Substitutions in a minibinder against a type I restriction modification specificity protein

The target was a bacterial type I restriction modification DNA specificity domain-containing protein.

Target sequence: MKLSDVVNILPAHPFRGSIEEVADGTARAVQMKDIEDDGAVAWHSLVRTELSGRREPNWLQPQDILFLVRGSRNIAVLLDSVPFPAVISPHFLLLRVAPGAGVLPAFVAWQMNQLPAQRYFEASAEGSVQRSIRKAVLADLPLVIPPKSTQHAVVRLAAAARQEAETYRKLIANREQELRAVASTILNRKAL

Starting minibinder sequence: MTSEEFEKRRRKLILMVKVAQKLFKSIVKYLINGDGDDDDGDEVNEQIDALEEELRELRKEVD

The two are predicted to dock like this:
Amino acid sequence: MKLSDVVNILPAHPFRGSIEEVADGTARAVQMKDIEDDGAVAWHSLVRTELSGRREPNWLQPQDILFLVRGSRNIAVLLDSVPFPAVISPHFLLLRVAPGAGVLPAFVAWQMNQLPAQRYFEASAEGSVQRSIRKAVLADLPLVIPPKSTQHAVVRLAAAARQEAETYRKLIANREQELRAVASTILNRKAL
Amino acid sequence: MTSEEFEKRRRKLILMVKVAQKLFKSIVKYLINGDGDDDDGDEVNEQIDALEEELRELRKEVD
């Protein structure tokens, strides 16, 4: 089974050059810089712009997958929510799960970020300096689709693992902050 | 916070981490060894429910 069997691959909005910021713009654009290190979209920092043309844009929807086709980071981003009218810039392709495909969008995004898929993208990327993944290459990505009960369990376990890791980072950061407070106290003691 | 209160909280955090790790390991065993049986699915979901709850409680203690 391949990716194109379970998703529709839709194009980005065809911006030319830099995206014009329009203070009263009715749309937002997701750019490469708006994908945080943890793979989340920085929704509140998206550029506001106005889209020209008479065709309806490919508006982002909840459960869409954004795929970053340019650069060294070929990440799949699942959209749990879409809080503003938004489109993707040309550094992305939009993946939308086909009706009746029998797959969870979250599971597809998860699998695309695992080593087998990442090795496929690395082996298939074009250009050594300005790497890009072509739509046809993305469409041909091999997928393994287990029963839906397994898909659900994997998605939930992966989410739990991310939350666990974040909690541990916070615990470590709290300890480091405590030591900084100790240092401040000891190194700034008043003479008696 | 007193020294006793601090140590009690530390022991609580350690226990919560151990419980979460044990649940995670158990869930992995079900996923690796399962063949998609519906009974296995119910047990996996119960274990994930427990892990999610434990992680929520752990986050409260860290915040």
């Amino acid at each position: 089974m391949k990716l194109s069997d379970v998703v529709n691959i839709l194009p980005a909005h065809p911006f030319r050059g830099s995206i014009e910021e329009v203070a009263d713009g009715t749309a937002r654009a997701v750019q490469m810089k708006d994908i945080e290190d943890d793979g989340a979209v920085a929704w509140h920092s998206l550029v506001r712009t106005e889209l020209s043309g008479r065709r309806e844009p490919n508006w982002l929807q909840p459960q869409d997958i954004l795929f970053l086709v340019r650069g060294s980071r070929n990440i799949a981003v699942l959209l749990d929510s879409v809080p503003f009218p938004a489109v993707i810039s040309p550094h992305f392709l939009l993946l939308r799960v086909a009706p009746g495909a029998g797959v969870l969008p979250a599971f597809v995004a998860w699998q695309m970020n695992q080593l087998p898929a990442q090795r496929y993208f690395e082996a298939s990327a074009e250009g050594s300096v300005q790497r890009s993944i072509r739509k046809a290459v993305l469409a041909d990505l091999p997928l393994v689709i287990p029963p839906k009960s397994t898909q659900h369990a994997v998605v939930r376990l992966a989410a739990a693992a991310r939350q666990e890791a974040e909690t541990y980072r916070k615990l470590i950061a709290n300890r480091e902050q405590e030591l900084r407070a100790v240092a401040s106290t000891i190194l700034n003691r008043k003479a008696l | 916070m007193t020294s006793e209160e601090f140590e009690k909280r530390r022991r609580k955090l350690i226990l919560m981490v151990k419980v979460a790790q044990k649940l995670f390991k158990s869930i992995v065993k079900y996923l690796i060894n399962g063949d998609g049986d519906d009974d296995d699915g119910d047990e996996v979901n119960e274990q994930i429910d427990a892990l999610e709850e434990e992680l929520r409680e752990l986050r409260k203690e860290v915040d």

All complex structures, and the effects on binding judged from them, were computed rather than measured.

The first variant gave the binder leucine in place of Ile27, isoleucine in place of Glu52 and glutamine in place of Arg59, and was predicted to weaken binding greatly. In the starting design, Ile27 on the first helix lay against target Leu157, while Glu52 and Arg59 on the second formed salt bridges with target Arg156 and Glu166, respectively. Removing those charges may have been costly, but the variant could not be placed reliably on the target. The starting design remained the incumbent.

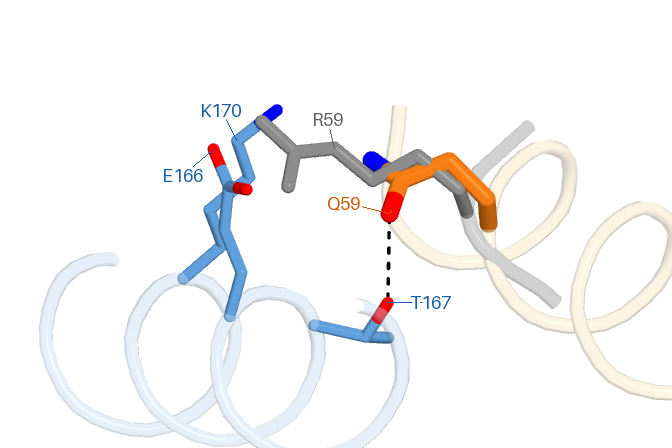
Glutamine (orange) in place of binder Arg59 (gray), with target Glu166, Thr167 and Lys170 in blue. These views use one predicted model apiece and draw its polar contacts as dashes; the text goes by what most predictions agree on, which may be fewer bonds.

Methionine in place of Phe24, valine in place of Ile32 and alanine in place of Leu58 together weakened predicted binding. Phe24 had covered target Leu157 and Ala161, Leu58 had rested on target Thr167, and Ile32 had made no consistent contact. Loss of hydrophobic bulk was a plausible cause, although the modelled complex was too uncertain to confirm it.

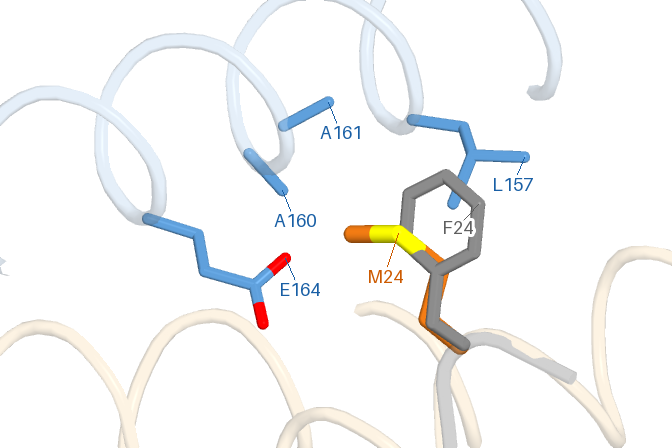
Methionine in place of binder Phe24, with target Leu157, Ala160, Ala161 and Glu164.

Predicted binding fell sharply with tyrosine in place of Val28, aspartate in place of Asn45 and leucine in place of Val62. In the incumbent, Val28 grazed target Leu157, Asn45 hydrogen-bonded to target Arg156, and Val62 sat against target Thr167, Lys170 and Leu171. The larger side chains may have been hard to accommodate, but no dependable binding arrangement emerged to show this.

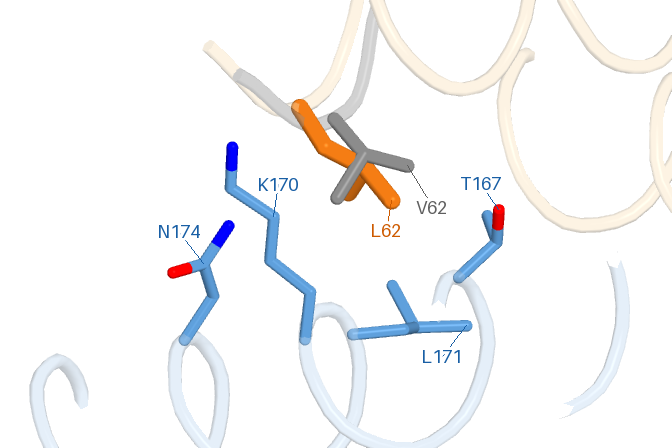
Leucine in place of binder Val62, with target Thr167, Lys170, Leu171 and Asn174.

A variant with glutamate in place of Gly41, leucine in place of Ile48 and threonine in place of Asp49, all on the second helix, was predicted to strengthen binding. Glu41 reached target Ser149, whereas glycine had had no regular partner. Leu48 kept the contacts with target Ala153 and Arg156 and added Leu157. Thr49 replaced a salt bridge to target Arg156 with a hydrogen bond. Elsewhere, binder Asn45 lost its hydrogen bond and Arg59 its salt bridge. Broader packing may have outweighed these polar losses, though no substitution could be credited alone. All three were carried forward in the new incumbent.

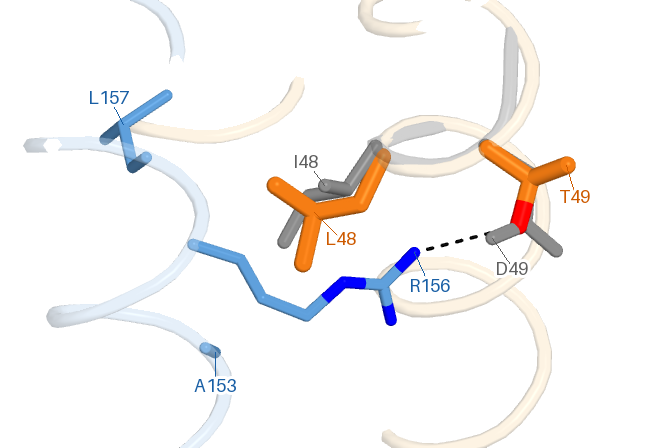
Leucine in place of binder Ile48 and threonine in place of Asp49, with target Ala153, Arg156 and Leu157.

Leucine in place of Val17, on the first helix, was predicted to weaken binding. Valine had contacted target Tyr168, and leucine extended to Thr167 and Leu171 as well. However, binder Arg59 and Val62 lost their packing against Thr167, and Val62 also left Leu171. The larger side chain appeared to compete with the second helix for the same surface, a cost that a new salt bridge from binder Arg10 to target Glu178 did not offset.

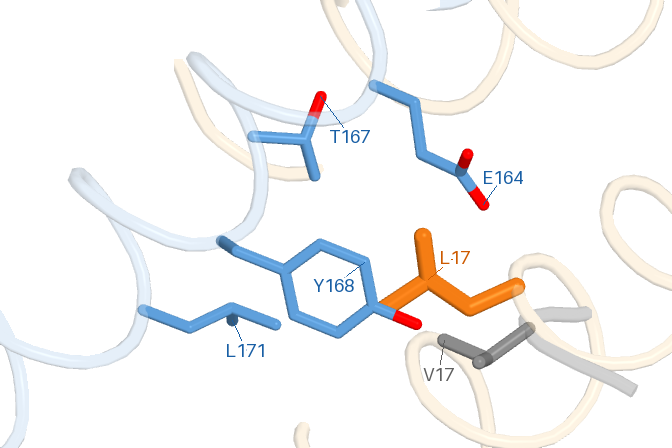
Leucine in place of binder Val17, with target Glu164, Thr167, Tyr168 and Leu171.

Lysine in place of Val17, combined with glutamate in place of Asn45, caused a large drop in predicted binding. Lys17 gave up the contact with target Tyr168 and only brushed Glu164. Although Glu45 formed a salt bridge with target Arg156, the binder moved, separating its Phe24 from target Ala161 and its Leu51 from target Ala160. Both results at position 17 suggested that a compact nonpolar residue suited the site better than a longer one.

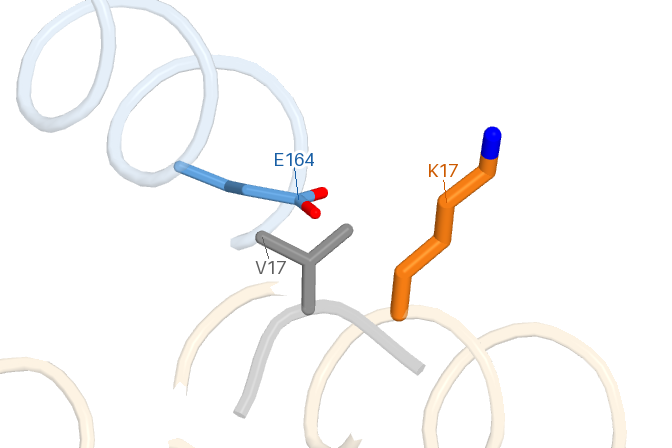
Lysine in place of binder Val17 near target Glu164, with the old binder laid onto the new pose.

On its own, methionine in place of Phe24 left predicted binding essentially unchanged. It covered target Leu157 and Ala161 as the ring had, so this patch seemed to accept a flexible hydrophobic side chain as readily as an aromatic one. The earlier loss involving Met24 therefore more likely arose from the accompanying substitutions, although the background differed.

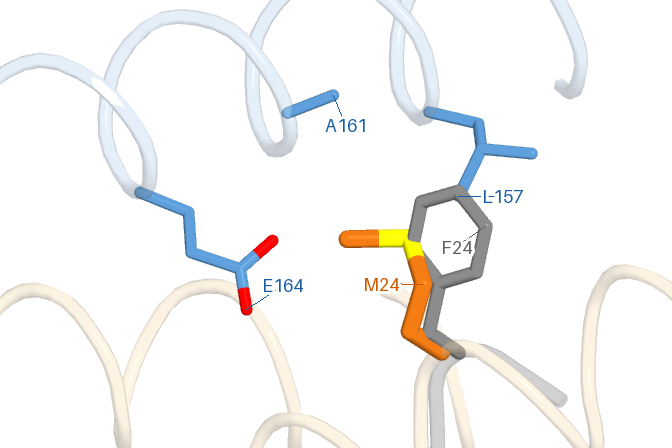
Methionine in place of binder Phe24, with target Leu157, Ala161 and Glu164.

With tyrosine in place of Thr49, binding was predicted to weaken. Threonine's hydrogen bond to target Arg156 gave way to a marginal contact, presumably because the long aromatic side chain could not bring its hydroxyl to the same spot. A new salt bridge between binder Asp63 and target Lys170 did not compensate, and binder Arg59 came close to that lysine's like charge.

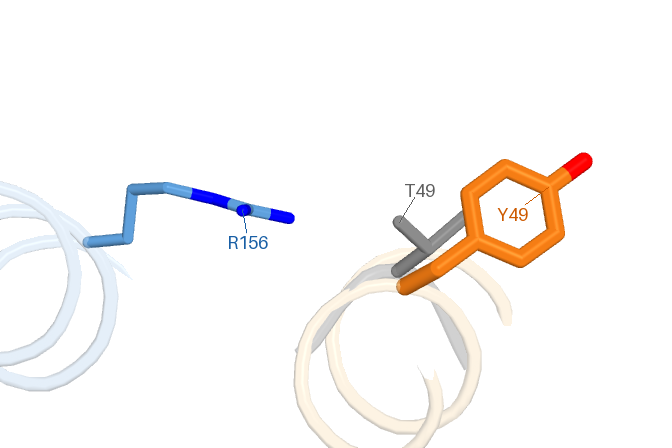
Tyrosine in place of binder Thr49, with target Arg156.

Aspartate in place of Asn45 made little difference to predicted binding. A slight contact with target Arg156 became a salt bridge, but that arginine was already engaged by binder Thr49 and Glu52, and another partner may have had little to add. The incumbent kept Asn45.

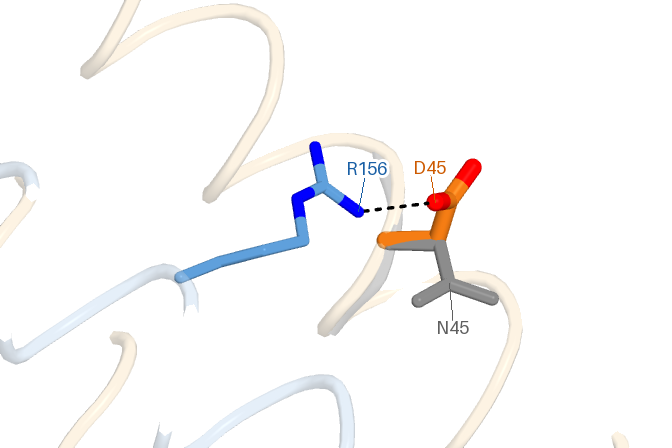
Aspartate in place of binder Asn45, with target Arg156.

Pairing tyrosine in place of Phe6 with phenylalanine in place of Val62 weakened modelled binding. Phe6 had only skimmed target Arg175 and Glu178, and tyrosine gained a hydrogen bond to Glu178. Phe62 retained target Lys170 and Leu171 but lost the packing against Thr167 and the backbone hydrogen bond to Asn174. Binder Arg59 also came away from Thr167. The ring at position 62 may have fitted poorly, though it was not tested alone.

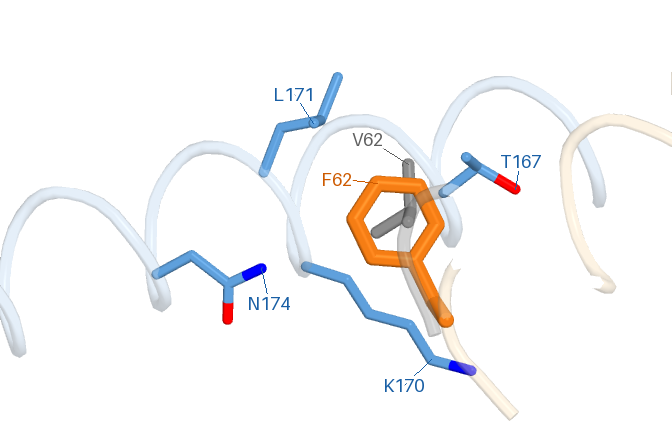
Phenylalanine in place of binder Val62, with target Thr167, Lys170, Leu171 and Asn174.

A variant carrying tyrosine in place of Phe6 and lysine in place of both Leu31 and Leu48 was predicted to bind about as well as the incumbent. The binder shifted, and Tyr6 settled against target Gln177 and Glu178 with a backbone hydrogen bond to Asn174, while binder Ser3 and Arg9 gained hydrogen bonds nearby. Lys31 engaged target Ser149 and Ala153, where leucine had made only light contacts. Lys48 kept target Arg156 but lost Ala153 and Leu157, and binder Leu51 and Leu55 left target Ala160. Gains and losses apparently cancelled, and the variant was not retained.

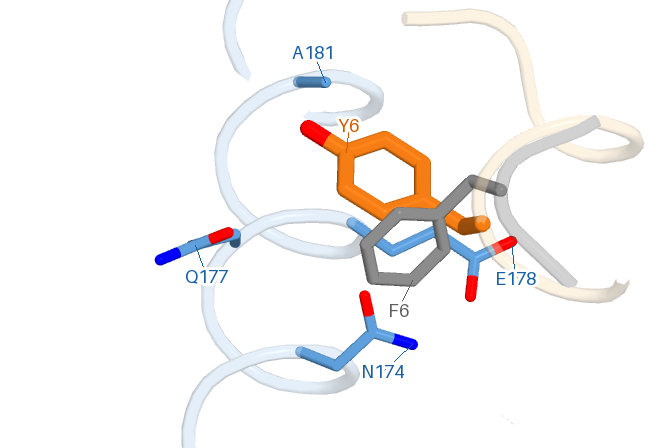
Tyrosine in place of binder Phe6 near target Asn174, Gln177, Glu178 and Ala181, with the old binder laid onto the new pose.

Arginine in place of Leu31, threonine in place of Asn45 and methionine in place of Leu58 were together predicted to weaken binding severely. Leu31 had bordered the nonpolar target residues Ala153, Val154 and Leu157, Asn45 had lain at the edge of target Arg156, and Leu58 had met target Thr167. These modest contacts did not explain so large a loss, and the variant's position on the target was unresolved.

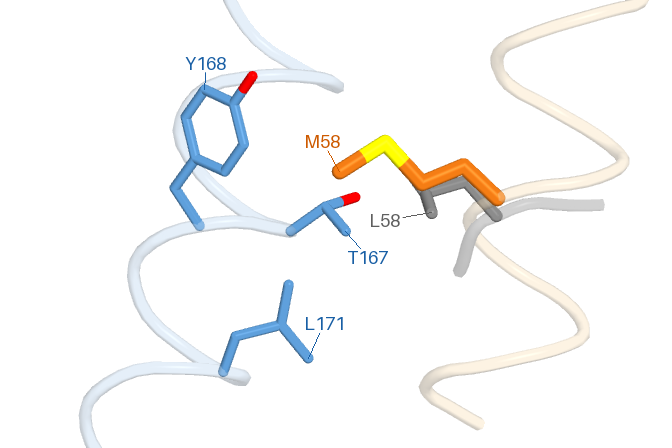
Methionine in place of binder Leu58, with target Thr167, Tyr168 and Leu171.

Tyrosine in place of Phe6, this time with serine in place of Arg59, strengthened predicted binding. Tyr6 formed a hydrogen bond to target Arg175, which phenylalanine had scarcely reached. Ser59 gave up most of the arginine's contact with target Thr167, and binder Asp63 gained a salt bridge to target Lys170. Removing a positive charge near that lysine may have favored the pairing, but neither substitution was isolated. This variant became the incumbent.

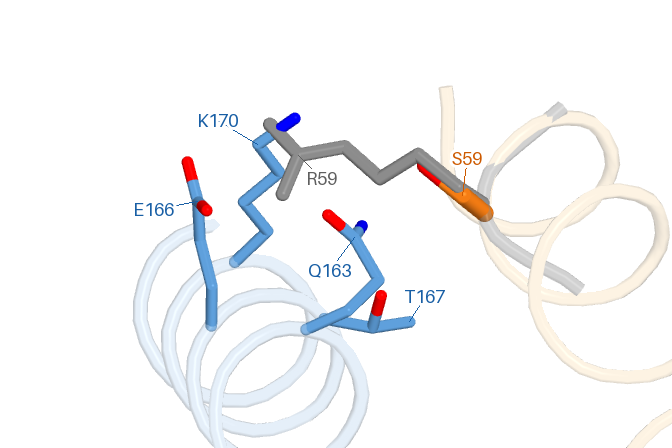
Serine in place of binder Arg59, with target Gln163, Glu166, Thr167 and Lys170.

Computed binding weakened with tyrosine in place of both Leu31 and Glu52 and isoleucine in place of Leu55. Tyr31 made firmer contact with target Ala153, but Tyr52 lost the salt bridge to target Arg156 and found no lasting partner. As the binder repositioned, residue 55 moved from target Ala160 and Glu164 to Gln163. The missing salt bridge was a likely contributor, consistent with the earlier variant lacking Glu52, although both carried other substitutions.

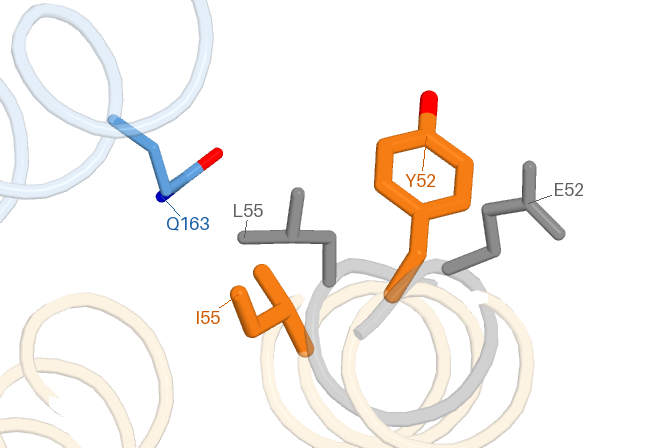
Isoleucine in place of binder Leu55 and tyrosine in place of Glu52, with target Gln163 and the old binder laid onto the new pose.

Isoleucine in place of Asp35, in the loop between the helices, was predicted to strengthen binding. Neither residue contacted the target consistently, so the effect was presumably indirect, perhaps through the loop's shape or charge. The binder shifted: its Ser3 hydrogen-bonded to target Glu178, and its Tyr6 exchanged the bond to target Arg175 for a backbone hydrogen bond to Asn174 and packing against Gln177. Binder Glu41 lost a hydrogen bond to target Ser149, and Leu48 left target Ala153. Similar Ser3 and Tyr6 contacts had appeared in variants that did not improve, so they did not fully explain the gain. Ile35 was carried forward.

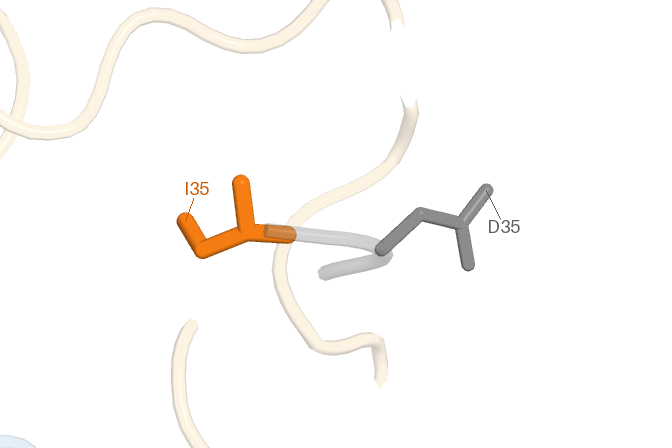
Isoleucine in place of binder Asp35, with the old binder laid onto the new pose and no target residue near enough to draw.

Tryptophan in place of Ser3, together with methionine in place of Phe24, had no appreciable effect on predicted binding. Trp3 traded the hydrogen bond to target Glu178 for nonpolar contact with Ala181 and Val182. Met24 kept target Leu157 and Ala161 and added Ala160 and Glu164. Meanwhile, binder Arg9 lost its hydrogen bond to target Gln177, and binder Gln21 its packing against Glu164. The exchanges seemed to balance, and the incumbent stood.

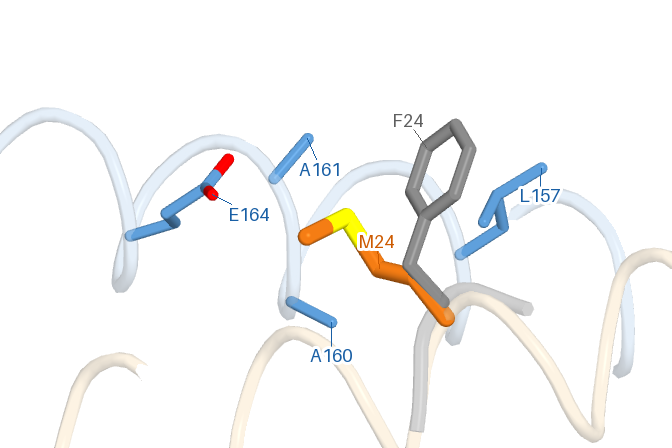
Methionine in place of binder Phe24, with target Leu157, Ala160, Ala161 and Glu164.

Predicted binding stayed about level with leucine in place of Val62. In the incumbent's shifted arrangement, neither side chain held a contact with the target, which probably accounted for the tolerance. The salt bridge from binder Asp63 to target Lys170 disappeared without evident cost. Valine was kept.

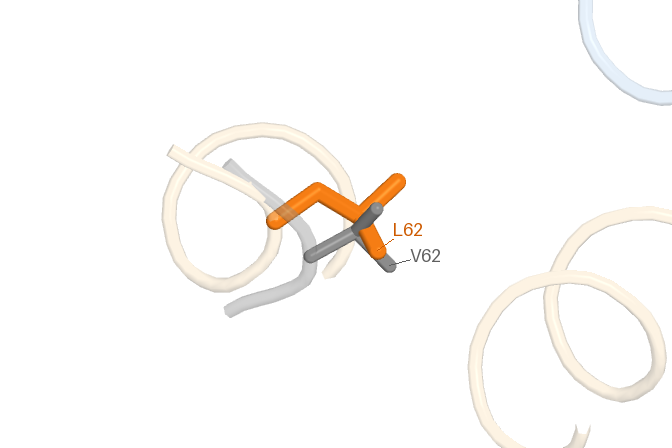
Leucine in place of binder Val62, with no target residue near enough to draw.

Alanine in place of Leu13, combined with methionine in place of Phe24, was predicted to weaken binding. Leu13 had spanned target Thr167, Lys170 and Leu171, whereas alanine hardly reached Leu171. Met24 again broadened its contacts, but the binder moved, and its Ser3 and Tyr6 lost their hold on target Glu178, Asn174 and Gln177. Because Met24 alone had been neutral earlier, shortening Leu13 was the likelier cause.

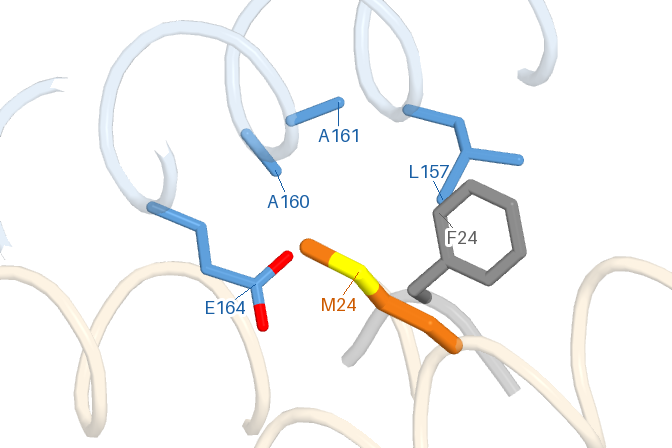
Methionine in place of binder Phe24, with target Leu157, Ala160, Ala161 and Glu164.

The best design overall was the incumbent carrying Tyr6, Ile35, Glu41, Leu48, Thr49 and Ser59. It was predicted to bind far more strongly than the starting design, and its interface was modelled with confidence.

Final sequence: MTSEEYEKRRRKLILMVKVAQKLFKSIVKYLINGIGDDDDEDEVNEQLTALEEELRELSKEVD

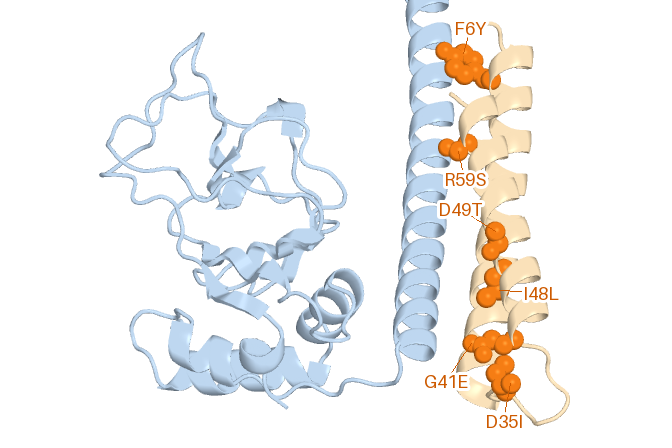
The whole final complex, with the target pale blue, the binder pale orange and the side chains that differ from the start as orange spheres.

Taken together, the predictions favored a binder whose first helix laid a hydrophobic face along the target's helical surface from Ala153 to Leu171. Binder Phe24, Ile27, Val28, Tyr30 and Leu31 covered the patch around target Ala153, Leu157 and Ala161, with methionine an equal alternative at position 24. Near target Thr167, Tyr168 and Leu171, the preference was for leucine's bulk at binder position 13 and a compact valine at 17. Polar groups completed this face: binder Gln21 hydrogen-bonded to target Glu164 and Tyr168, and binder Ser3, Tyr6 and Arg9 engaged the stretch comprising target Asn174, Gln177 and Glu178.

On the second helix, the predictions favored surrounding target Arg156 with leucine at binder position 48, a small hydrogen-bonding residue at 49 and glutamate at 52, while an additional acid at 45 brought no gain. Serine at 59 was favored in combination with Tyr6, and isoleucine at loop position 35 helped without direct contact. The substitutions to avoid were longer side chains at 17 and tyrosine at 49 and, less certainly because they came in combinations, alanine at 13, phenylalanine at 62 and loss of the acid at 52. New contacts often brought no predicted benefit when they displaced existing ones.